Student: What is the target?

Tutor: It is a response regulator receiver protein from Nitratidesulfovibrio, possibly just one domain of it.

Student: Here are the sequences, beginning with the target: MRALIVEDDALSARVLHLTLNTHFDTVCTDDAERSFSAYMQALDGDAPFDVVLLDLMLPGESGLTVLERIRTVETERGLTRVPVLVTTAVTDINIALRAFEQGHIAAYLVKPLDFDRLLAELRTLGLIQAA

The starting design is a 66-residue minibinder: SEEFIKSLSPTNQILFKIAVKLVDEAKDDEKEVDKIVKYFVDLFKANGDNLSFEELKKEVIERVNQ

Structure prediction before any mutation:
């Protein structure tokens, strides 16, 4: 199983990596351009990510833009949507509704993260073994 | 202390080990150590364990020095 972690805070990214690396091969990226490039490189290399953890607070550009670009590629290529879990400090209800309705995300997890809830969502998606 | 660690949920015991690892890597950088400890205070609070900064820093540093 492969996970893309989109997170610009080095400490947050390292904690997510260390938590998830027993279940996933993780790739961490810290801005929108690198995140989309990593998604495309994995897709074009026949090793697509099985899940994306996405922070909406990225330097220069919103993480919603990364999400929208991924969903566009999936539509254009006729692919199944990759599960996306949003992991962000942003609490704006209108942003969260947009992520669910337009971005088709699996979960919206507000920081500081509840790691039991994160792991439970991954189990519900069938990406880690049931407890 | 072992009593402290055993009082944490299984998830928070894992997160505590991660905190110890990160503080050990920061070594003598007191600002980085304090950033890490503060991050984990907030994280433990979100996961149901209310600890002061002083309590958590003490426990992490004791473990690093073992």
């Amino acid at each position: 199983m492969r996970a893309l972690i989109v997170e610009d805070d080095a400490l947050s990214a390292r904690v997510l990596h260390l938590t998830l690396n027993t279940h996933f091969d993780t790739v961490c990226t810290d801005d929108a351009e690198r995140s989309f490039s990593a998604y495309m490189q994995a897709l074009d290399g026949d090793a697509p990510f099985d899940v994306v953890l996405l922070d909406l607070m990225l330097p220069g550009e919103s993480g919603l833009t990364v999400l929208e670009r991924i969903r566009t590629v999936e539509t254009e290529r006729g692919l199944t949507r990759v599960p996306v879990l949003v992991t962000t400090a942003v609490t704006d209800i209108n942003i969260a509704l947009r992520a669910f309705e337009q971005g088709h995300i699996a979960a919206y997890l507000v920081k500081p993260l509840d790691f039991d809830r994160l792991l439970a969502e991954l189990r519900t998606l069938g990406l880690i073994q049931a407890a | 202390s072992e009593e402290f660690i055993k009082s944490l949920s299984p998830t928070n015991q894992i997160l505590f080990k991660i905190a110890v690892k990160l503080v050990d890597e920061a070594k003598d950088d007191e600002k980085e150590v304090d950033k890490i400890v503060k991050y984990f205070v907030d994280l433990f609070k979100a996961n149901g364990d209310n600890l002061s900064f002083e309590e958590l820093k003490k426990e992490v540093i004791e473990r690093v020095n073992q």

Where does it sit?

Tutor: The site combines the target's helical residues L11, S12, R14, V15, L18, T19, F115 and D116 with its loop residues P112, L113 and D114. The binder meets it with helices 2 and 3. Every structure and outcome here is a computed prediction, not a laboratory measurement. Each trial is compared with the reference, the best design so far.

Student: What happens with Y39F and L43F, both in binder helix 3?

Tutor: Y39 lies against the target's L11, S12 and V15, and L43 against its P112 and F115. The pair is expected to reduce affinity sharply, and no reliable binding arrangement emerges. Losing the tyrosine hydroxyl or adding bulk at 43 could be responsible.

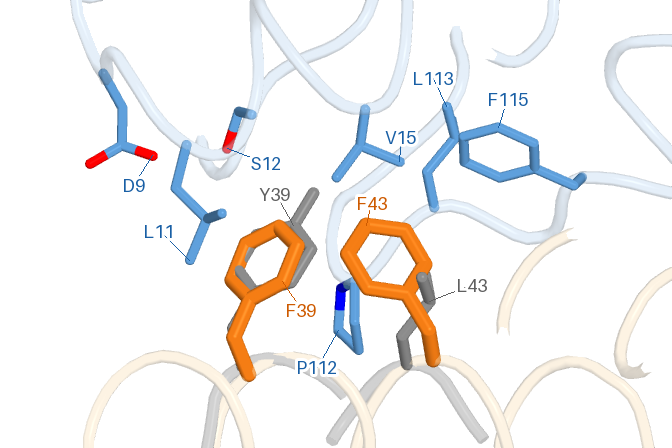
Y39F and L43F are shown near the target's L11, S12, V15, P112 and F115, with old side chains gray, new ones orange and target residues blue. These views use one predicted model apiece and draw its polar contacts as dashes; the text goes by what most predictions agree on, which may be fewer bonds.

Student: And K35R with L43Y, in the same helix?

Tutor: K35 only grazes the target's L11, while L43 rests on its P112 and F115. Together they are computed to be unfavorable. R35 now packs against L11, and Y43 adds the target's L113 to its partners. More contact need not mean a better fit, and the ring may be too bulky here.

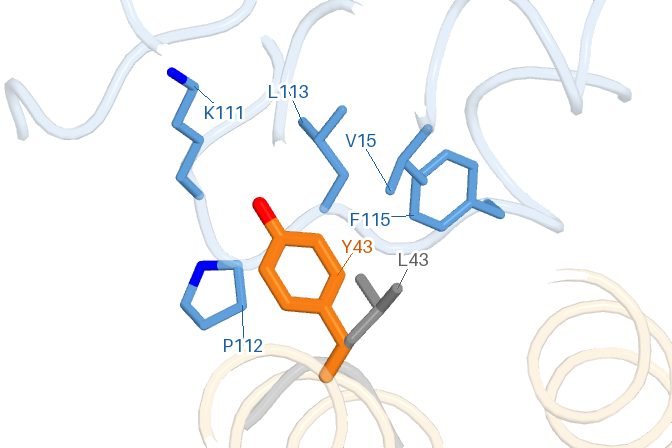
L43Y is shown with the target's P112, L113 and F115.

Student: What about L22K in helix 2?

Tutor: The binder's L22 packs against the target's R14 and L18. Lysine here is expected to reduce affinity greatly, and the binder's placement becomes uncertain. It probably spoils a hydrophobic contact while bringing a positive charge close to R14.

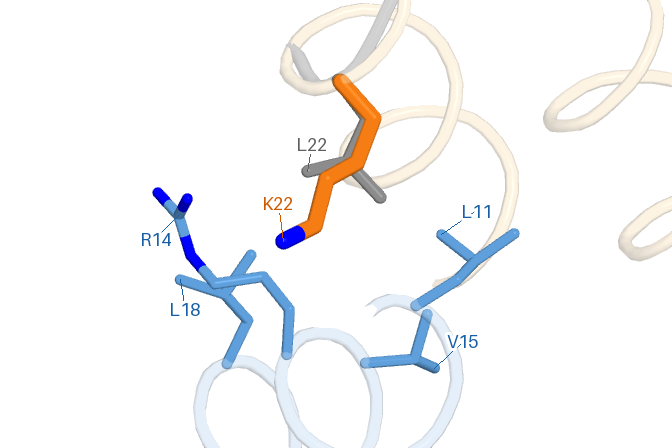
L22K is shown near the target's R14 and L18, with the variant overlaid on the earlier design's pose.

Student: How does L15W fare?

Tutor: L15, in binder helix 2, touches the target's F115. The substitution is computed to be unfavorable, with no dependable pose to inspect. Tryptophan is hydrophobic too, so its size or shape is the likelier problem.

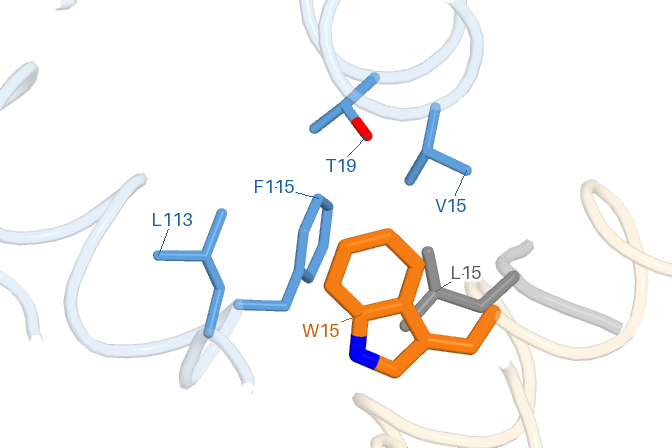
L15W is shown with the target's V15, T19, L113 and F115.

Student: What does I18L do?

Tutor: The binder's I18, in helix 2, rests on the target's L18. The swap is expected to reduce affinity. The new leucine keeps that contact, but binder T11 stops packing on target D116, and binder L15 leaves target F115. Moving the side chain's branch point may shift how the helix sits.

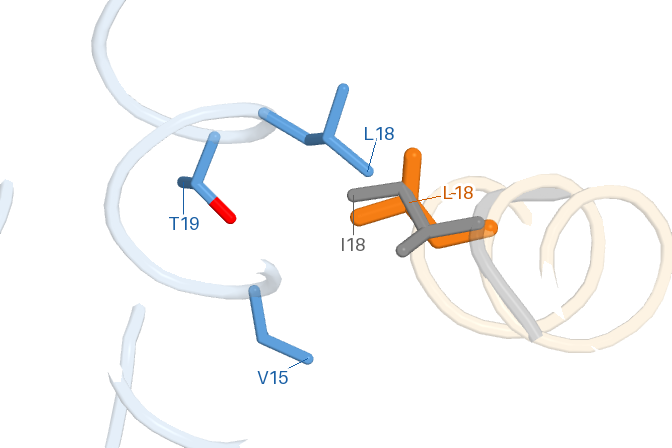
I18L is shown beside the target's V15, L18 and T19.

Student: What comes of N50K with R63E?

Tutor: N50 is in a binder loop and R63 in helix 4, and neither has a steady contact with the target. This pair is expected to enhance affinity, so both substitutions enter the reference. The new residues make no steady contact either, which leaves the gain unexplained by the interface.

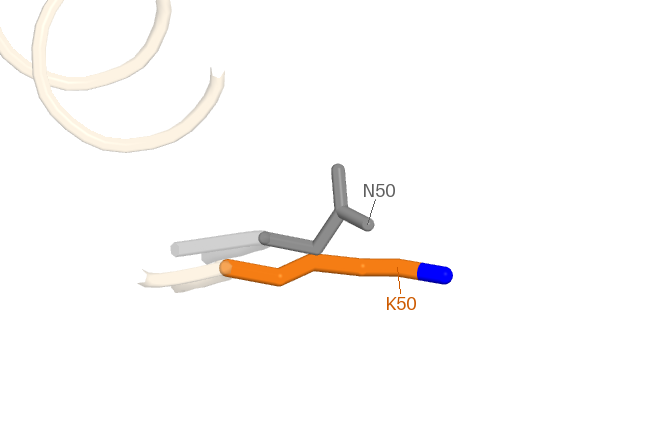
N50K is shown, with no target residue near enough to draw.

Student: And K21W with L22D, in helix 2?

Tutor: K21 packs on the target's L18 and sits near the like charge of its R14, while L22 lies against both. The combination is computed to be strongly unfavorable and yields no trustworthy pose. Aspartate might seem a good partner for R14, but like lysine it removes a hydrophobic side chain from position 22. The tryptophan may also contribute.

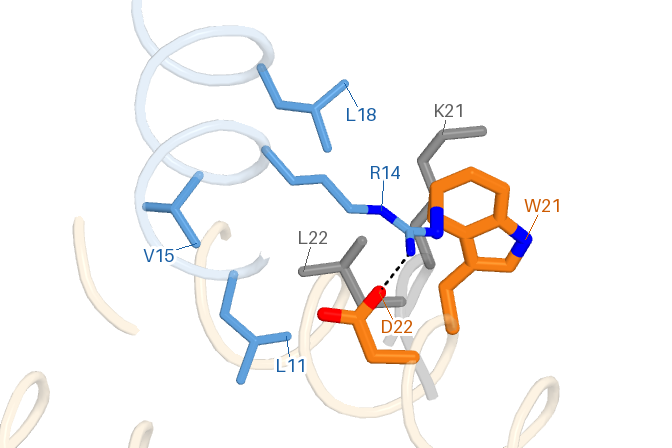
K21W and L22D are shown near the target's R14 and L18.

Student: What about L15R with K21Y?

Tutor: Binder L15 touches the target's F115, and K21 lies by its L18 and R14. A large reduction in affinity is expected, with no convincing placement of the binder. Arginine may suit F115's hydrophobic surroundings poorly, or a ring may not fit at 21. Removing the like charge near R14 does not rescue the pair.

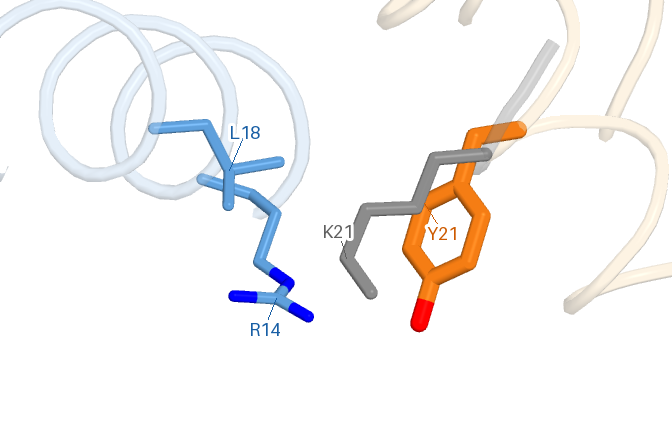
K21Y is shown near the target's R14 and L18, with the variant superimposed on the earlier design's pose.

Student: How do E25A and D42A do together?

Tutor: E25, in binder helix 2, forms a salt bridge with the target's R14, and D42, in helix 3, just brushes its P112. They are computed to be highly unfavorable. A42 packs on P112, but A25 has no steady partner, and binder K21 moves away from the target's R14 and L18. The lost salt bridge plausibly anchors that end of the helix.

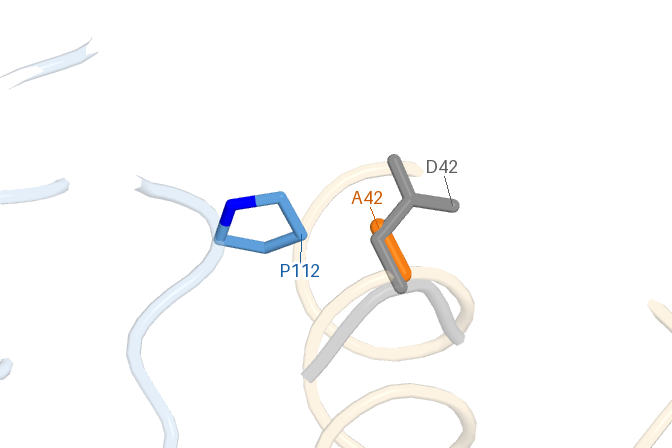
D42A is shown beside the target's P112.

Student: What happens with Y39L and L43F?

Tutor: Binder Y39 spans the target's L11, S12 and V15, and L43 covers its P112 and F115. These substitutions are expected to reduce affinity considerably. L39 keeps only L11, while F43 holds F115 but trades P112 for V15. Binder N47 also loses its hydrogen bond to the backbone of target L113. A smaller residue at 39 and a larger one at 43 seem to reseat helix 3.

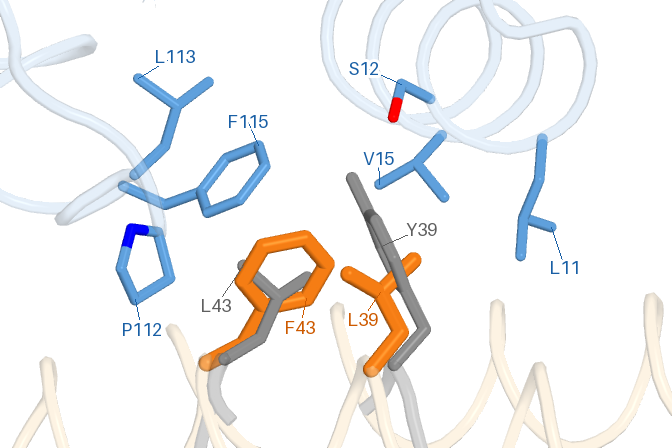
Y39L and L43F are shown with the target's L11, S12, V15, P112 and F115.

Student: And D42E with L43K?

Tutor: Binder D42 has only a glancing contact with the target's P112, whereas L43 packs on both P112 and F115. The result is computed to be very unfavorable, and the pose is unresolved. Burying a lysine's charge against those nonpolar rings is probably costly, although the longer acid at 42 could matter too.

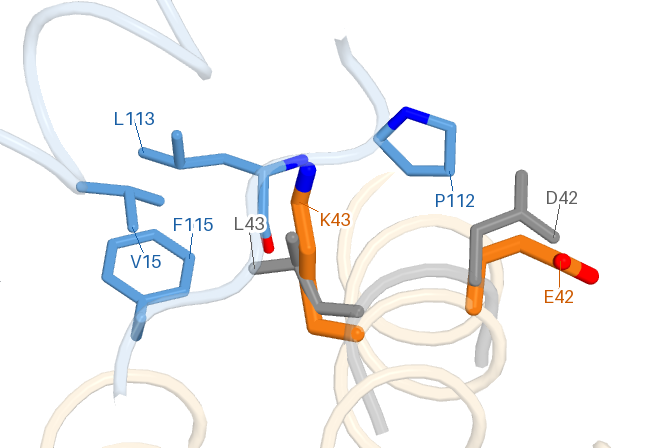
D42E and L43K are shown near the target's P112, L113 and F115.

Student: What about I14K with E59Q?

Tutor: Neither I14, in binder helix 2, nor E59, in helix 4, touches the target steadily. The pair is computed to be favorable, and both join the reference. K14 packs against the target's T19 and hydrogen bonds to its backbone, while Q59 makes no steady contact. Lysine's reach and polar tip may suit this edge of the site, but its share of the gain is not isolated.

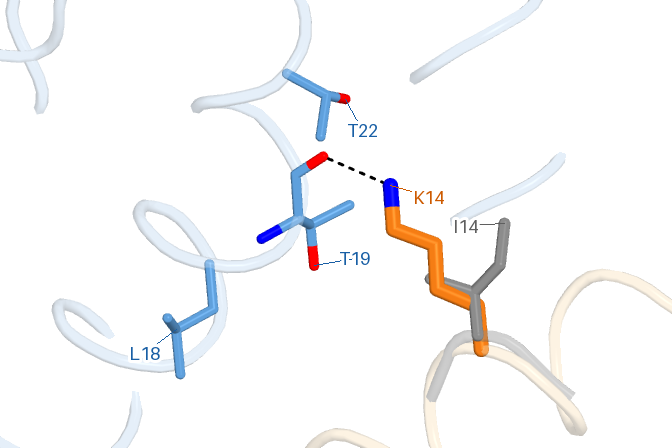
I14K is shown with the target's L18, T19 and T22.

Student: How does I18L fare alongside D42M?

Tutor: In the reference, binder I18 sits on target L18, and binder D42 on target P112. Together they are expected to reduce affinity steeply, and no credible pose appears. I18L is already unfavorable alone in an earlier design, and methionine may add to the trouble by replacing a short acid with a longer nonpolar chain.

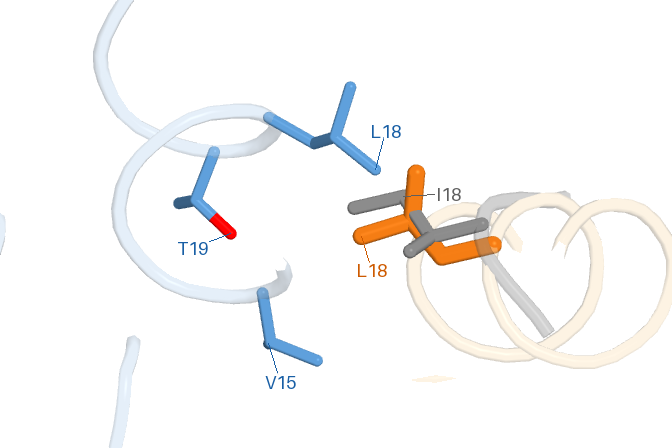
I18L is shown near the target's V15, L18 and T19.

Student: What do L43K and A46K do in helix 3?

Tutor: Both original residues pack on the target's P112, and L43 also meets its F115. The two lysines are computed to be strongly unfavorable, leaving the binding geometry in doubt. As with the earlier pair containing L43K, charge on a hydrophobic patch is a likely cause, and position 46 may lack room for a long chain.

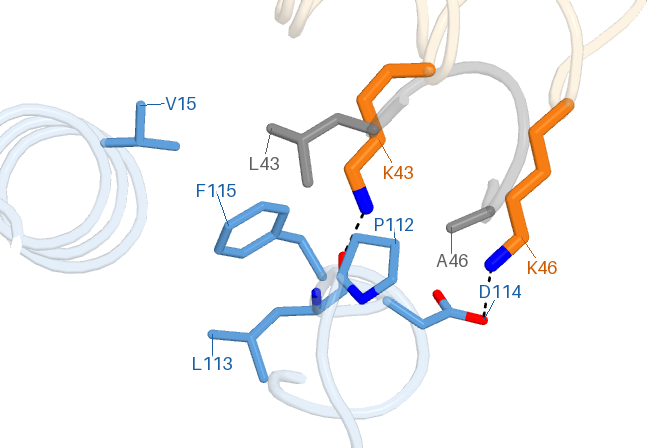
L43K and A46K are shown near the target's P112, L113, D114 and F115.

Student: And I18T with A46S?

Tutor: The binder's I18 contacts the target's L18, and its A46 contacts the target's P112. This pair is expected to reduce affinity. Both contacts survive, and S46 adds a hydrogen bond to the backbone of P112. That bond may not repay the cost of putting polar groups against nonpolar surfaces, particularly as threonine offers L18 less hydrocarbon.

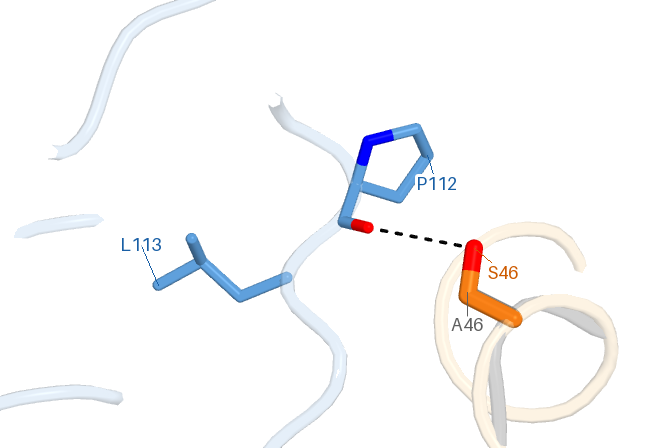
A46S is shown beside the target's P112 and L113.

Student: What does K45G do?

Tutor: K45 is in binder helix 3, with no steady target contact. Glycine here is expected to enhance affinity, and it is carried into the reference. G45 has no steady contact either, and packing is lost between binder T11 and target D116 and between binder L15 and target F115. The contacts do not explain the gain, and glycine usually destabilizes helices.

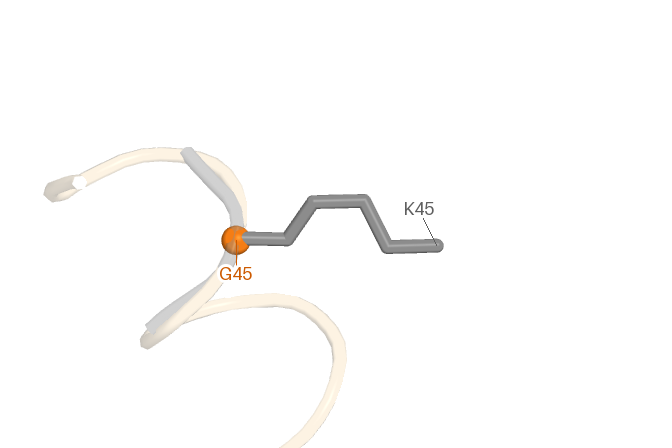
K45G is shown, with no target residue close enough to appear.

Student: What about K21I with A46L?

Tutor: Binder K21 lies on the target's L18 near R14, and A46 sits against its P112. The pair is computed to be unfavorable by a wide margin. I21 hardly reaches L18, and L46 meets the target's D114 instead of P112. Binder T11, I18 and K35 gain packing on target D116, T19 and L11, respectively. However, binder D42 leaves P112, and N47 loses its hydrogen bonds to the backbone of target L113 and F115. The larger leucine may push helix 3 off that loop.

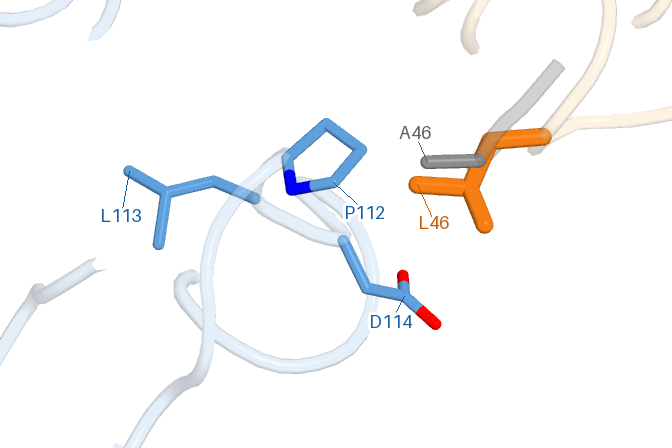
A46L is shown with the target's P112, L113 and D114.

Student: And E25S with L43I?

Tutor: Binder E25 makes the salt bridge to target R14, and L43 now packs on target L113 and F115. These substitutions are expected to reduce affinity substantially. S25 has no steady contact, while I43 touches P112 and F115. Binder T11 and L15 regain their packing on target D116 and F115, but K21 leaves target R14 and L18. That echoes the pair containing E25A and points to the salt bridge, though isoleucine may share the blame.

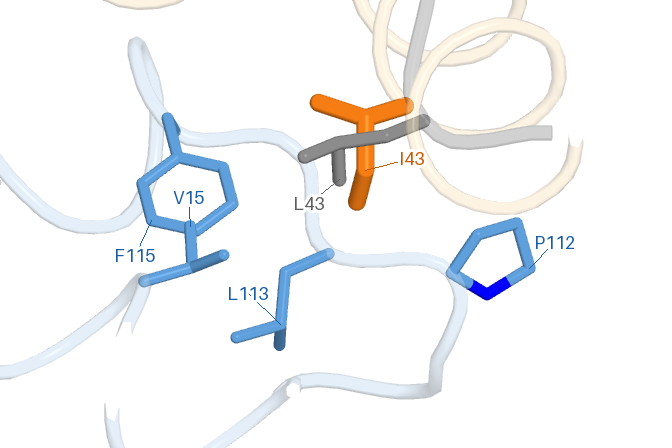
L43I is shown near the target's P112, L113 and F115.

Student: Which design is best overall?

Tutor: It is the reference carrying I14K, K45G, N50K, E59Q and R63E: SEEFIKSLSPTNQKLFKIAVKLVDEAKDDEKEVDKIVKYFVDLFGANGDKLSFEELKKQVIEEVNQ

It is expected to enhance affinity greatly over the start, and its interface is predicted with confidence. None of the five new residues is among its steady contacts, not even K14, so the source of the gain remains uncertain.

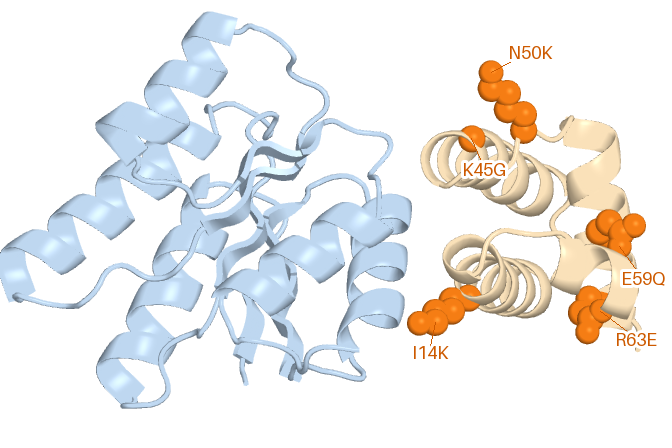
The whole final complex is shown with the target pale blue, the binder pale orange and the side chains that differ from the start as orange spheres.

Student: So what does this target want from a binder?

Tutor: On binder helix 2, the predictions favor isoleucine at 18 and leucine at 22 against the target's L18, with glutamate at 25 pairing with its R14. Binder T11 hydrogen bonds to target D116, and K21 packs on L18 despite the neighboring positive charge.

On helix 3, they favor hydrophobic I36 and F40 and a broad Y39 over the target's L11, S12 and V15. The target's stretch from P112 to F115 is best met by leucine at 43, a small alanine at 46, D42 beside the proline, and N47 bonding to the backbone.

They disfavor charge at 22 or 43, tryptophan at 15, leucine at 18, bulk at 43 or 46, and losing the acid at 25. The evidence at 25, 43 and 46 comes only from paired substitutions, so it is less certain. Overall, the predictions favor preserving this core and varying the positions outside it.